The binder covered a mostly helical surface of the L-alanyl-D-glutamate peptidase from Priestia, where leucine, methionine and aromatic side chains formed a hydrophobic patch with several polar and charged neighbors. All structures and outcomes described here were computed, so each change in binding is a prediction rather than a measurement.

Target sequence: MSGLSLDKLLKKAENKLQNVHEIVQEKSYELIRQAYKESIFVVITEGFRSIEQQHKLYSKGRATPGSIVTNAKGGYSYHNYGLAFDIALLDDNGEVDWTIDRRWKKAGEIGKRIGLEWGGDWTSLKDYPHFQYTFGLSLSELRSGKKPEKQTEKASRVLIEYGGRGNHVQLIQRMLIHLGYSLSGGADGIFGSSTLKAVKAFQQALYLQVDGIVGPKTLEKLYRNFNKTMF

Starting minibinder, 75 residues: SLSPLEKAERTLVRLRAAERAGDVDRIVVFLVRAMEDVIALKAAARGDPELEREYRRVKRQAKDAFFRIMKRHLL

In the starting design, the binder's second helix lay against target residues from Asn167 to Arg174 and reached Phe226 and Met230. Its third helix and C-terminal residue covered the target's Leu219, Glu220, Tyr223, Phe226 and Phe231. Each candidate was made from, and compared with, the best design up to that point, called the parent.

## Candidate 1: M35I/R72K

With M35I/R72K, predicted binding was much stronger than for the starting design. Met35, in the binder's second helix, had contacted the target's Leu171, Arg174 and Phe226, whereas Ile35 kept only Phe226. Position 72, in the third helix, made no lasting contact as either arginine or lysine. The contacts did not explain the gain. The less flexible isoleucine may have suited the site, but neither mutation was tested alone. Both were carried forward.

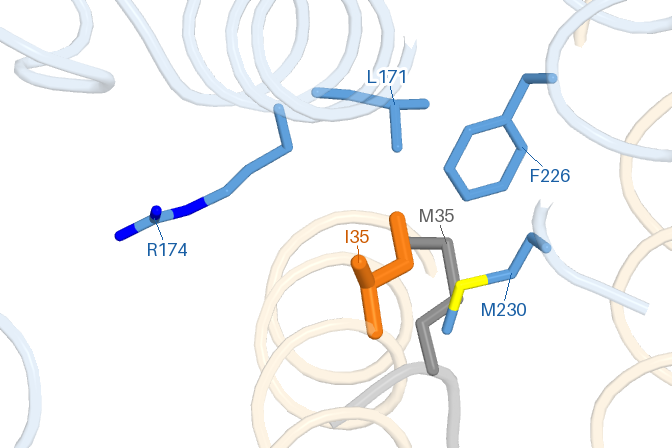
M35I, with the old side chain in gray, the new one in orange, and the target's Leu171, Arg174, Phe226 and Met230 in blue. Throughout, dashed lines are the polar contacts of just the one model drawn; some don't hold up in repeat predictions, and the text doesn't count them.

## Candidate 2: V38L/F67I

The V38L/F67I candidate was predicted to bind better and became the parent. In the second helix, Val38 had reached the target's Met230, and the longer Leu38 added Phe231. In the third helix, Ile67 rested against the target's Tyr223, which Phe67 had only grazed. The binder also moved, bringing its Phe66 to Asn227 and its Leu75 to Tyr223, while its Ala62 left Phe231. Fuller coverage of the hydrophobic patch plausibly helped, although the two contributions could not be separated.

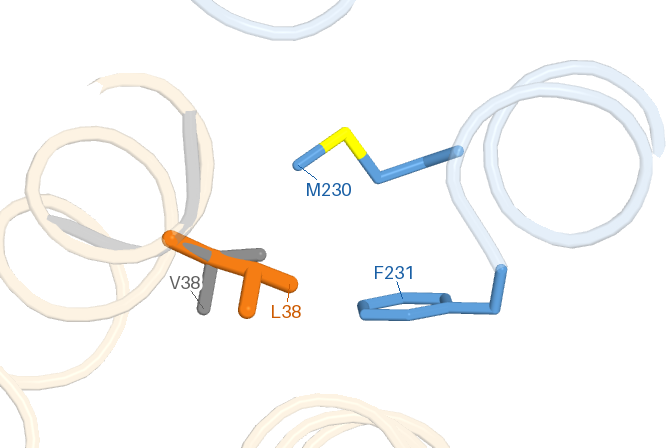
V38L beside the target's Met230 and Phe231, with the old binder superimposed on the new pose.

## Candidate 3: E36W

E36W made predicted binding much weaker. Glu36, in the second helix, had lain against the target's Arg174 and formed a salt bridge with it. Tryptophan still touched the arginine but could not pair with its charge. The binder shifted, and its Ile67 gained contact with the target's Asn227. The missing salt bridge was the likeliest cause of the loss, perhaps together with the ring's bulk.

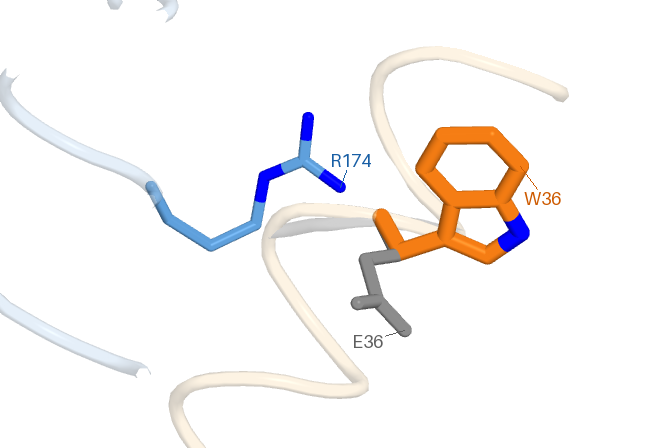
E36W and the target's Arg174, with the old binder overlaid on the new pose.

## Candidate 4: L31I/M70Y

Predicted binding was much weaker for L31I/M70Y. Leu31, in the second helix, had sat firmly against the target's Leu171, which Ile31 hardly reached. In the third helix, Met70 had contacted the target's Leu219 and Tyr223. Tyr70 kept Tyr223, exchanged Leu219 for Glu220 and formed a hydrogen bond with Arg224. As the binder moved, its Ile39 lost Met230 and its Phe66 lost Met175 and Asn227. The new contacts apparently did not repay the lost hydrophobic packing, and either mutation could have been responsible.

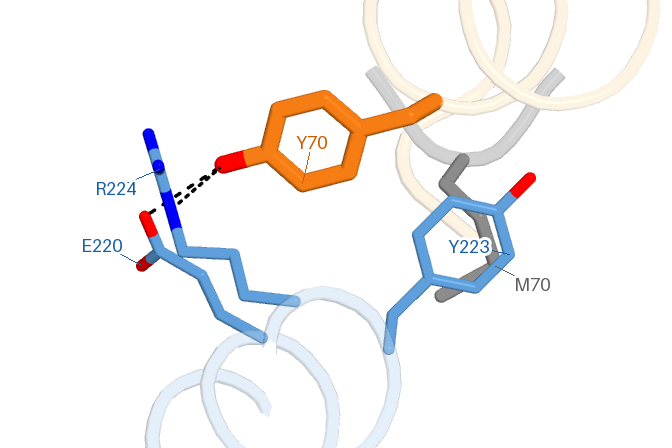
M70Y among the target's Glu220, Tyr223 and Arg224, with the old binder superimposed on the new pose.

## Candidate 5: L75I

The binder carrying L75I was predicted to bind worse. Its C-terminal Leu75 had rested on the target's Leu219 and Tyr223, whereas Ile75 lay against Glu220 and made a backbone hydrogen bond to Arg157. In the altered pose, the binder's Ile39 lost Met230 and its Phe66 lost Met175 and Asn227, although some other contacts formed. Since leucine and isoleucine are the same size, the result suggested that the position of the side-chain branch mattered.

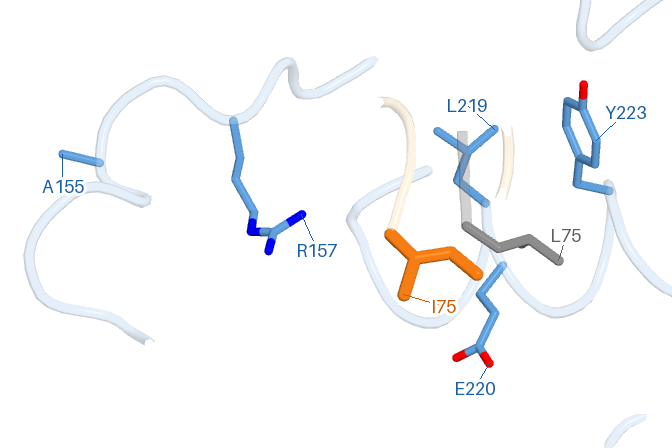
L75I with the target's Arg157, Leu219, Glu220 and Tyr223.

## Candidate 6: K59R

K59R left predicted binding about the same, and the parent was retained. Lysine and arginine at this third-helix position both contacted the target's Phe231. Each carries a positive charge at the end of a long aliphatic stem, which probably made them interchangeable against the aromatic ring.

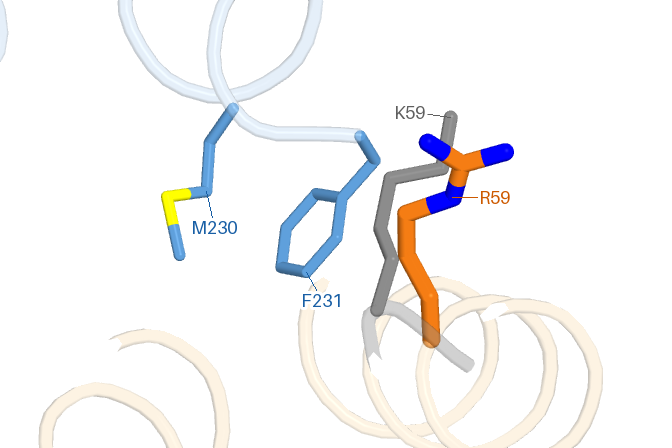
K59R near the target's Met230 and Phe231.

## Candidate 7: K71E

Predicted binding was weaker with K71E. This third-helix residue only brushed the target's Tyr223 before and after the mutation, so the contacts offered no explanation. The charge reversal may have been unfavorable at longer range, as this part of the target included the acidic Glu220.

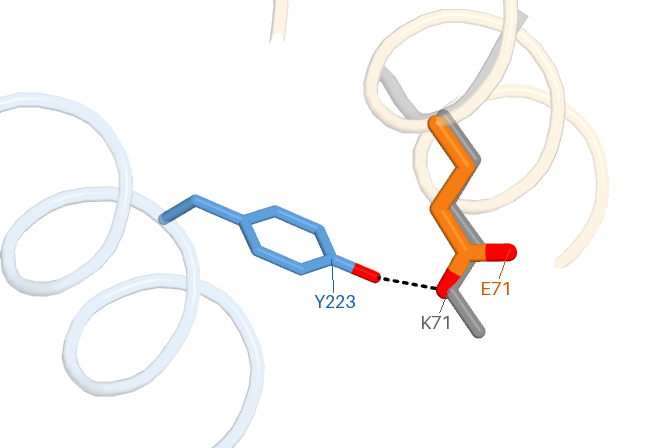
K71E and the target's Tyr223.

## Candidate 8: V24W/L31H

The V24W/L31H candidate, with both mutations in the second helix, was predicted to bind much worse. Val24 had grazed the target's His168, while Trp24 contacted Ala155. His31 preserved the leucine's contact with the target's Leu171 and added Tyr223, including a hydrogen bond. However, the binder moved, and its Val28, Ile39 and Phe66 lost His168, Met230 and Met175, respectively. A polar ring at a hydrophobic site may have been costly, though the bulky tryptophan could also have contributed.

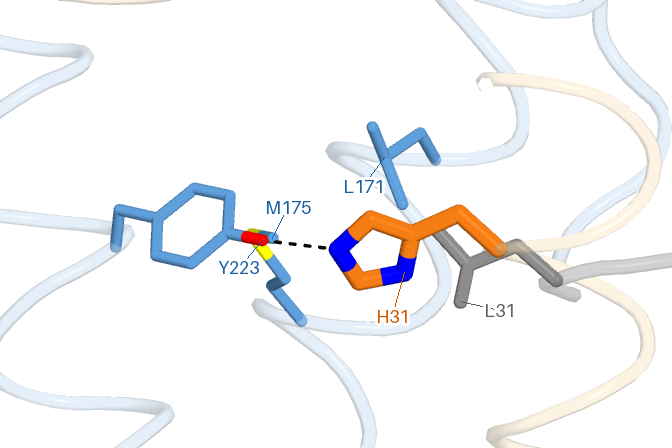
L31H among the target's Leu171, Met175 and Tyr223.

## Candidate 9: K63W/L74T

K63W/L74T, both in the third helix, gave much weaker predicted binding. In the parent, Lys63 lay against the target's Phe231, and Leu74 lightly touched Ala155, His168, Leu171 and Leu219. The candidate could not be placed reliably on the target, so its contacts were unknown. Crowding by tryptophan was one possible cause, and the lower hydrophobicity and helix propensity of threonine were others.

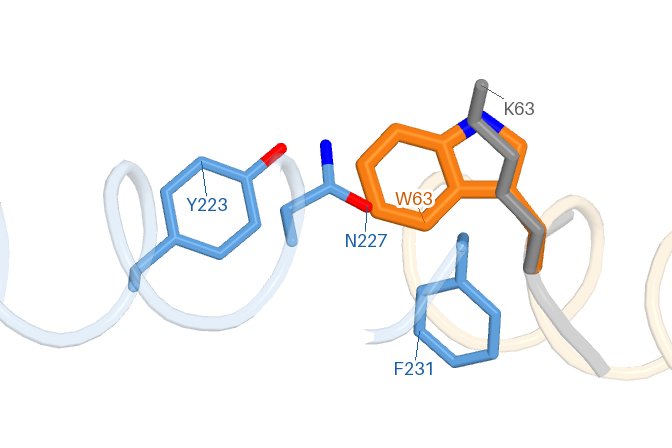
K63W near the target's Tyr223, Asn227 and Phe231, with the candidate superimposed on the parent's pose.

## Candidate 10: I35H

With I35H, the binder was predicted to bind much worse. Ile35 had contacted the target's Phe226, and no dependable bound arrangement emerged for the histidine variant. This single mutation showed that position 35 was sensitive, probably because a broad, polar ring fitted poorly where a compact hydrocarbon had been.

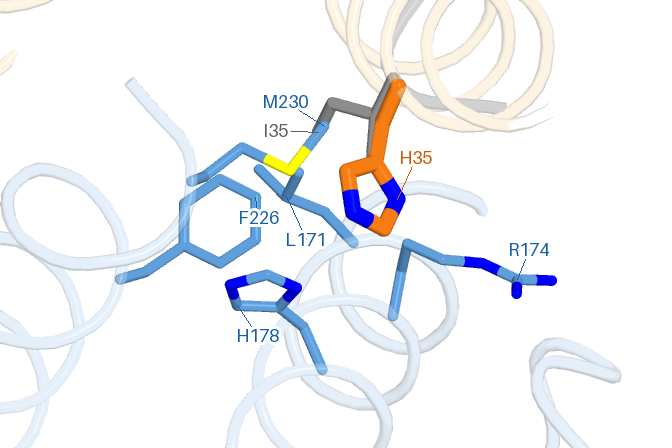
I35H among the target's Leu171, Arg174, His178, Phe226 and Met230, with the candidate overlaid on the parent's pose.

## Candidate 11: D25S

Predicted binding was essentially unchanged by D25S, which was not kept. Asp25, early in the second helix, had made only glancing contact with the target's Asn167 and His168, and Ser25 skimmed Asn167 alone. Elsewhere, the binder's Glu36 lost its close packing with Arg174. In this parent, the charge at position 25 appeared to contribute little.

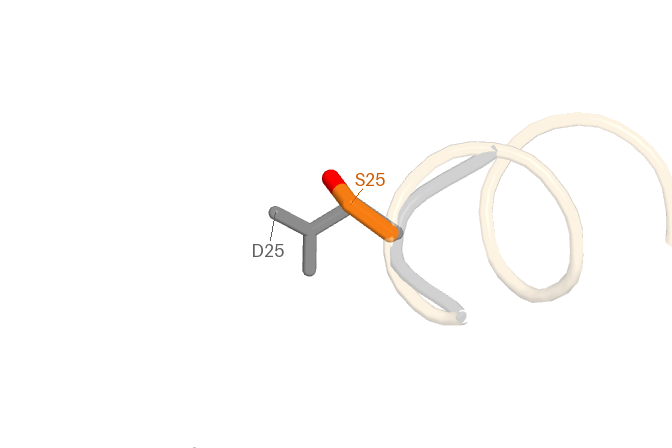
D25S with the old binder superimposed on the new pose and no target residue near enough to show.

## Candidate 12: D23A/I35V

The D23A/I35V pair weakened predicted binding greatly. Position 23, in a binder loop, had no persistent target contact in either form. Val35 kept the target's Phe226 and added Met230, while the binder moved and its Phe66 lost Asn227. These contacts did not clearly account for so large a loss. Valine, one carbon smaller than isoleucine, may have filled the site less well, but an effect of D23A could not be excluded.

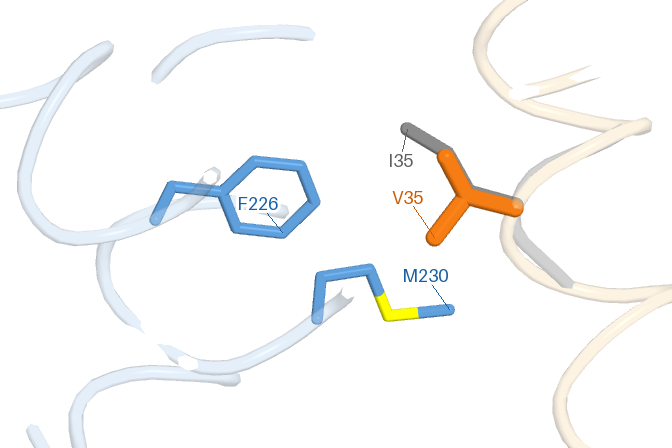
I35V beside the target's Phe226 and Met230, with the old binder overlaid on the new pose.

## Candidate 13: D23W/L75Y

Much weaker binding was predicted for D23W/L75Y. Trp23 just reached the target's Lys147, where aspartate had had no regular partner. Tyr75 kept the target's Leu219 but contacted Glu220 in place of Tyr223. The repositioned binder gained contacts through Ala62 and Leu74, but its Ile39, Phe66 and Met70 lost Met230, Met175 and Leu219, respectively. The larger terminal side chain may have unseated these residues, though its effect was not isolated.

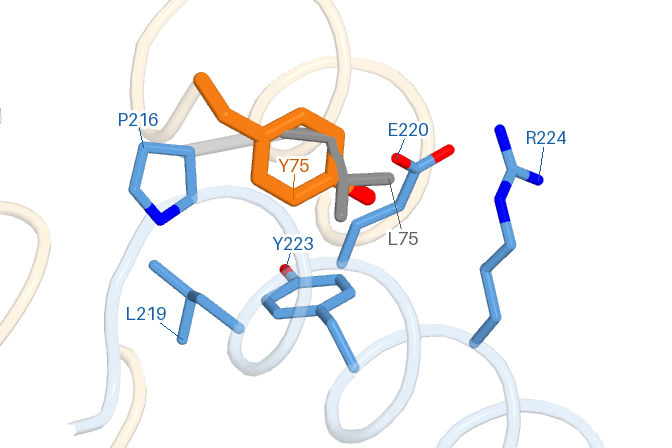
L75Y near the target's Leu219, Glu220 and Tyr223, with the old binder superimposed on the new pose.

## Candidate 14: K63R

The K63R candidate was predicted to bind about as well as the parent and did not replace it. Arg63 lay against the target's Phe231 just as lysine had. As at position 59, either long, flexible, basic side chain seemed adequate.

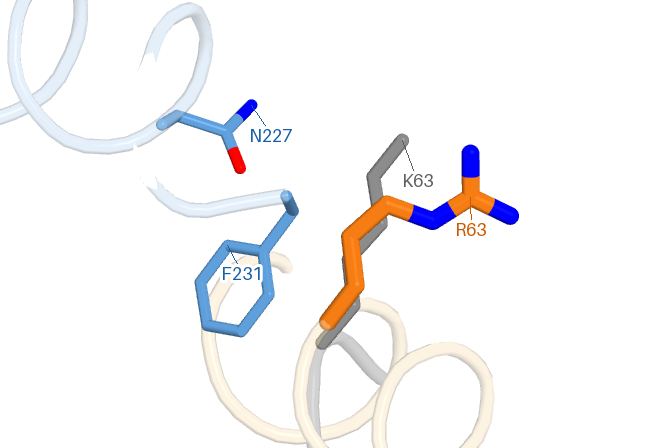
K63R with the target's Asn227 and Phe231.

## Candidate 15: K72R/L75R

For K72R/L75R, predicted binding was much weaker. Position 72 returned to its starting arginine and still made no lasting contact. Arg75 gave up the leucine's contacts with the target's Leu219 and Tyr223 and found no stable replacement. The binder shifted, separating its Ile39 from Met230 and its Phe66 from Met175 and Asn227. Loss of a hydrophobic anchor at the C-terminus would fit the other results at position 75, although K72R may have shared in the effect.

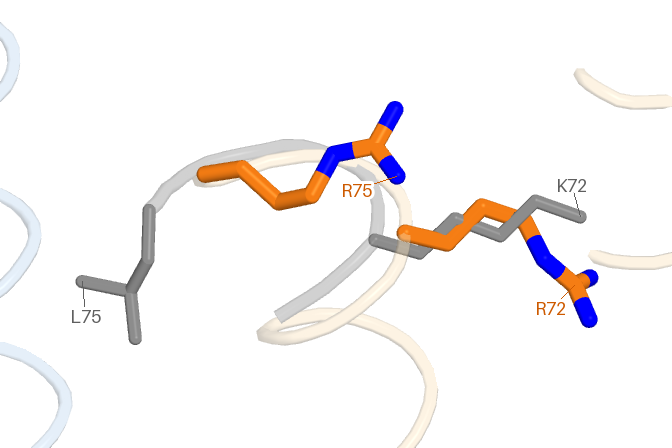
L75R and K72R with the old binder overlaid on the new pose and no target residue close enough to show.

## Candidate 16: E36D

E36D led to weaker predicted binding. Asp36 retained both the packing and the salt bridge with the target's Arg174. Elsewhere, the binder's Ala62 gained Phe231, while its Ile39 lost Met230 and its Phe66 lost Asn227. Holding the salt bridge with a side chain one methylene shorter may have strained the surrounding fit, suggesting that reach mattered along with charge.

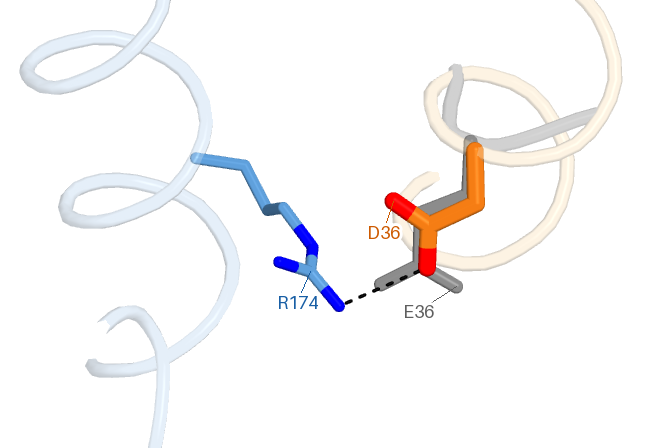
E36D and the target's Arg174, with the old binder superimposed on the new pose.

## Candidate 17: V29G

The binder carrying V29G was predicted to bind better, and the mutation was kept. Val29, in the second helix, had pressed against the target's Asn167, which Gly29 scarcely touched. The binder's Asp25, one turn away, now formed hydrogen bonds with Asn167, including through the backbone. Glycine usually destabilizes a helix, but here removing the side chain may have made room for a better polar interaction.

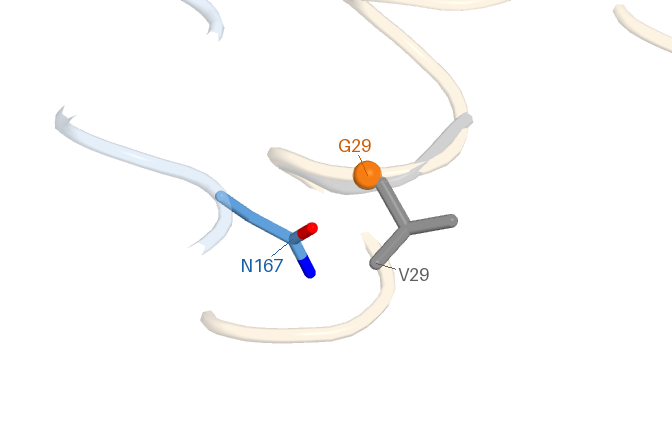
V29G beside the target's Asn167, with the old binder overlaid on the new pose.

## The resulting design and its interface

Candidate 17 was the best design overall. It carried V29G/M35I/V38L/F67I/R72K and was predicted to bind much better than the starting design, with a confidently modelled interface.

Final sequence: SLSPLEKAERTLVRLRAAERAGDVDRIVGFLVRAIEDLIALKAAARGDPELEREYRRVKRQAKDAFIRIMKKHLL

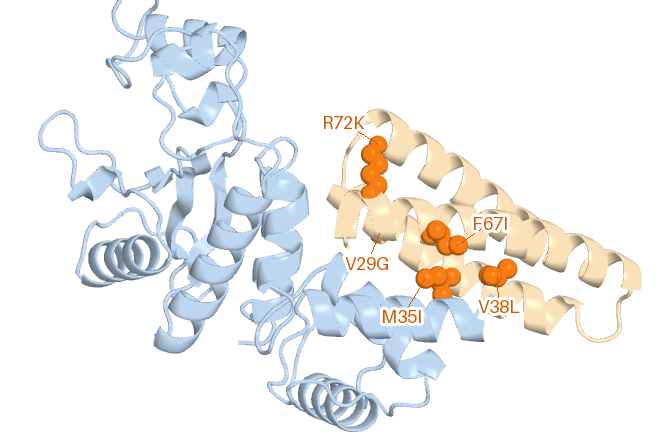
The whole final complex, with the target in pale blue, the binder in pale orange and the side chains that differ from the start as orange spheres.

The predictions favored a closely fitted hydrophobic face across two binder helices. On the second helix, Val28, Leu31 and Val32 covered the target's Leu171, Ile35 met Arg174 and Phe226, and Leu38 and Ile39 covered Met230. On the third, Phe66 contacted the target's Met175, Tyr223, Phe226, Asn227 and Phe231, and Ile67 ended up against Asn227. The binder's Met70 and terminal Leu75 covered Leu219 and Tyr223. Single mutations supported isoleucine over histidine at position 35 and leucine over isoleucine at 75, whereas the preferences at 31, 38, 67 and 70 rested on paired mutations.

Among the binder's polar positions, the predictions favored glutamate at 36 to pair with the target's Arg174, accepted lysine or arginine at 59 and 63, and preferred lysine to glutamate at 71. They also favored glycine over valine at 29, apparently to let Asp25 bond with the target's Asn167. They argued against shortening or removing the acid at 36, and against putting polar or bulkier side chains in place of the aliphatic ones at 31, 35, 70 and 75. New hydrogen bonds did not rescue predicted binding in candidates where the binder's Ile39 and Phe66 had come away from the target's Met230 and Met175.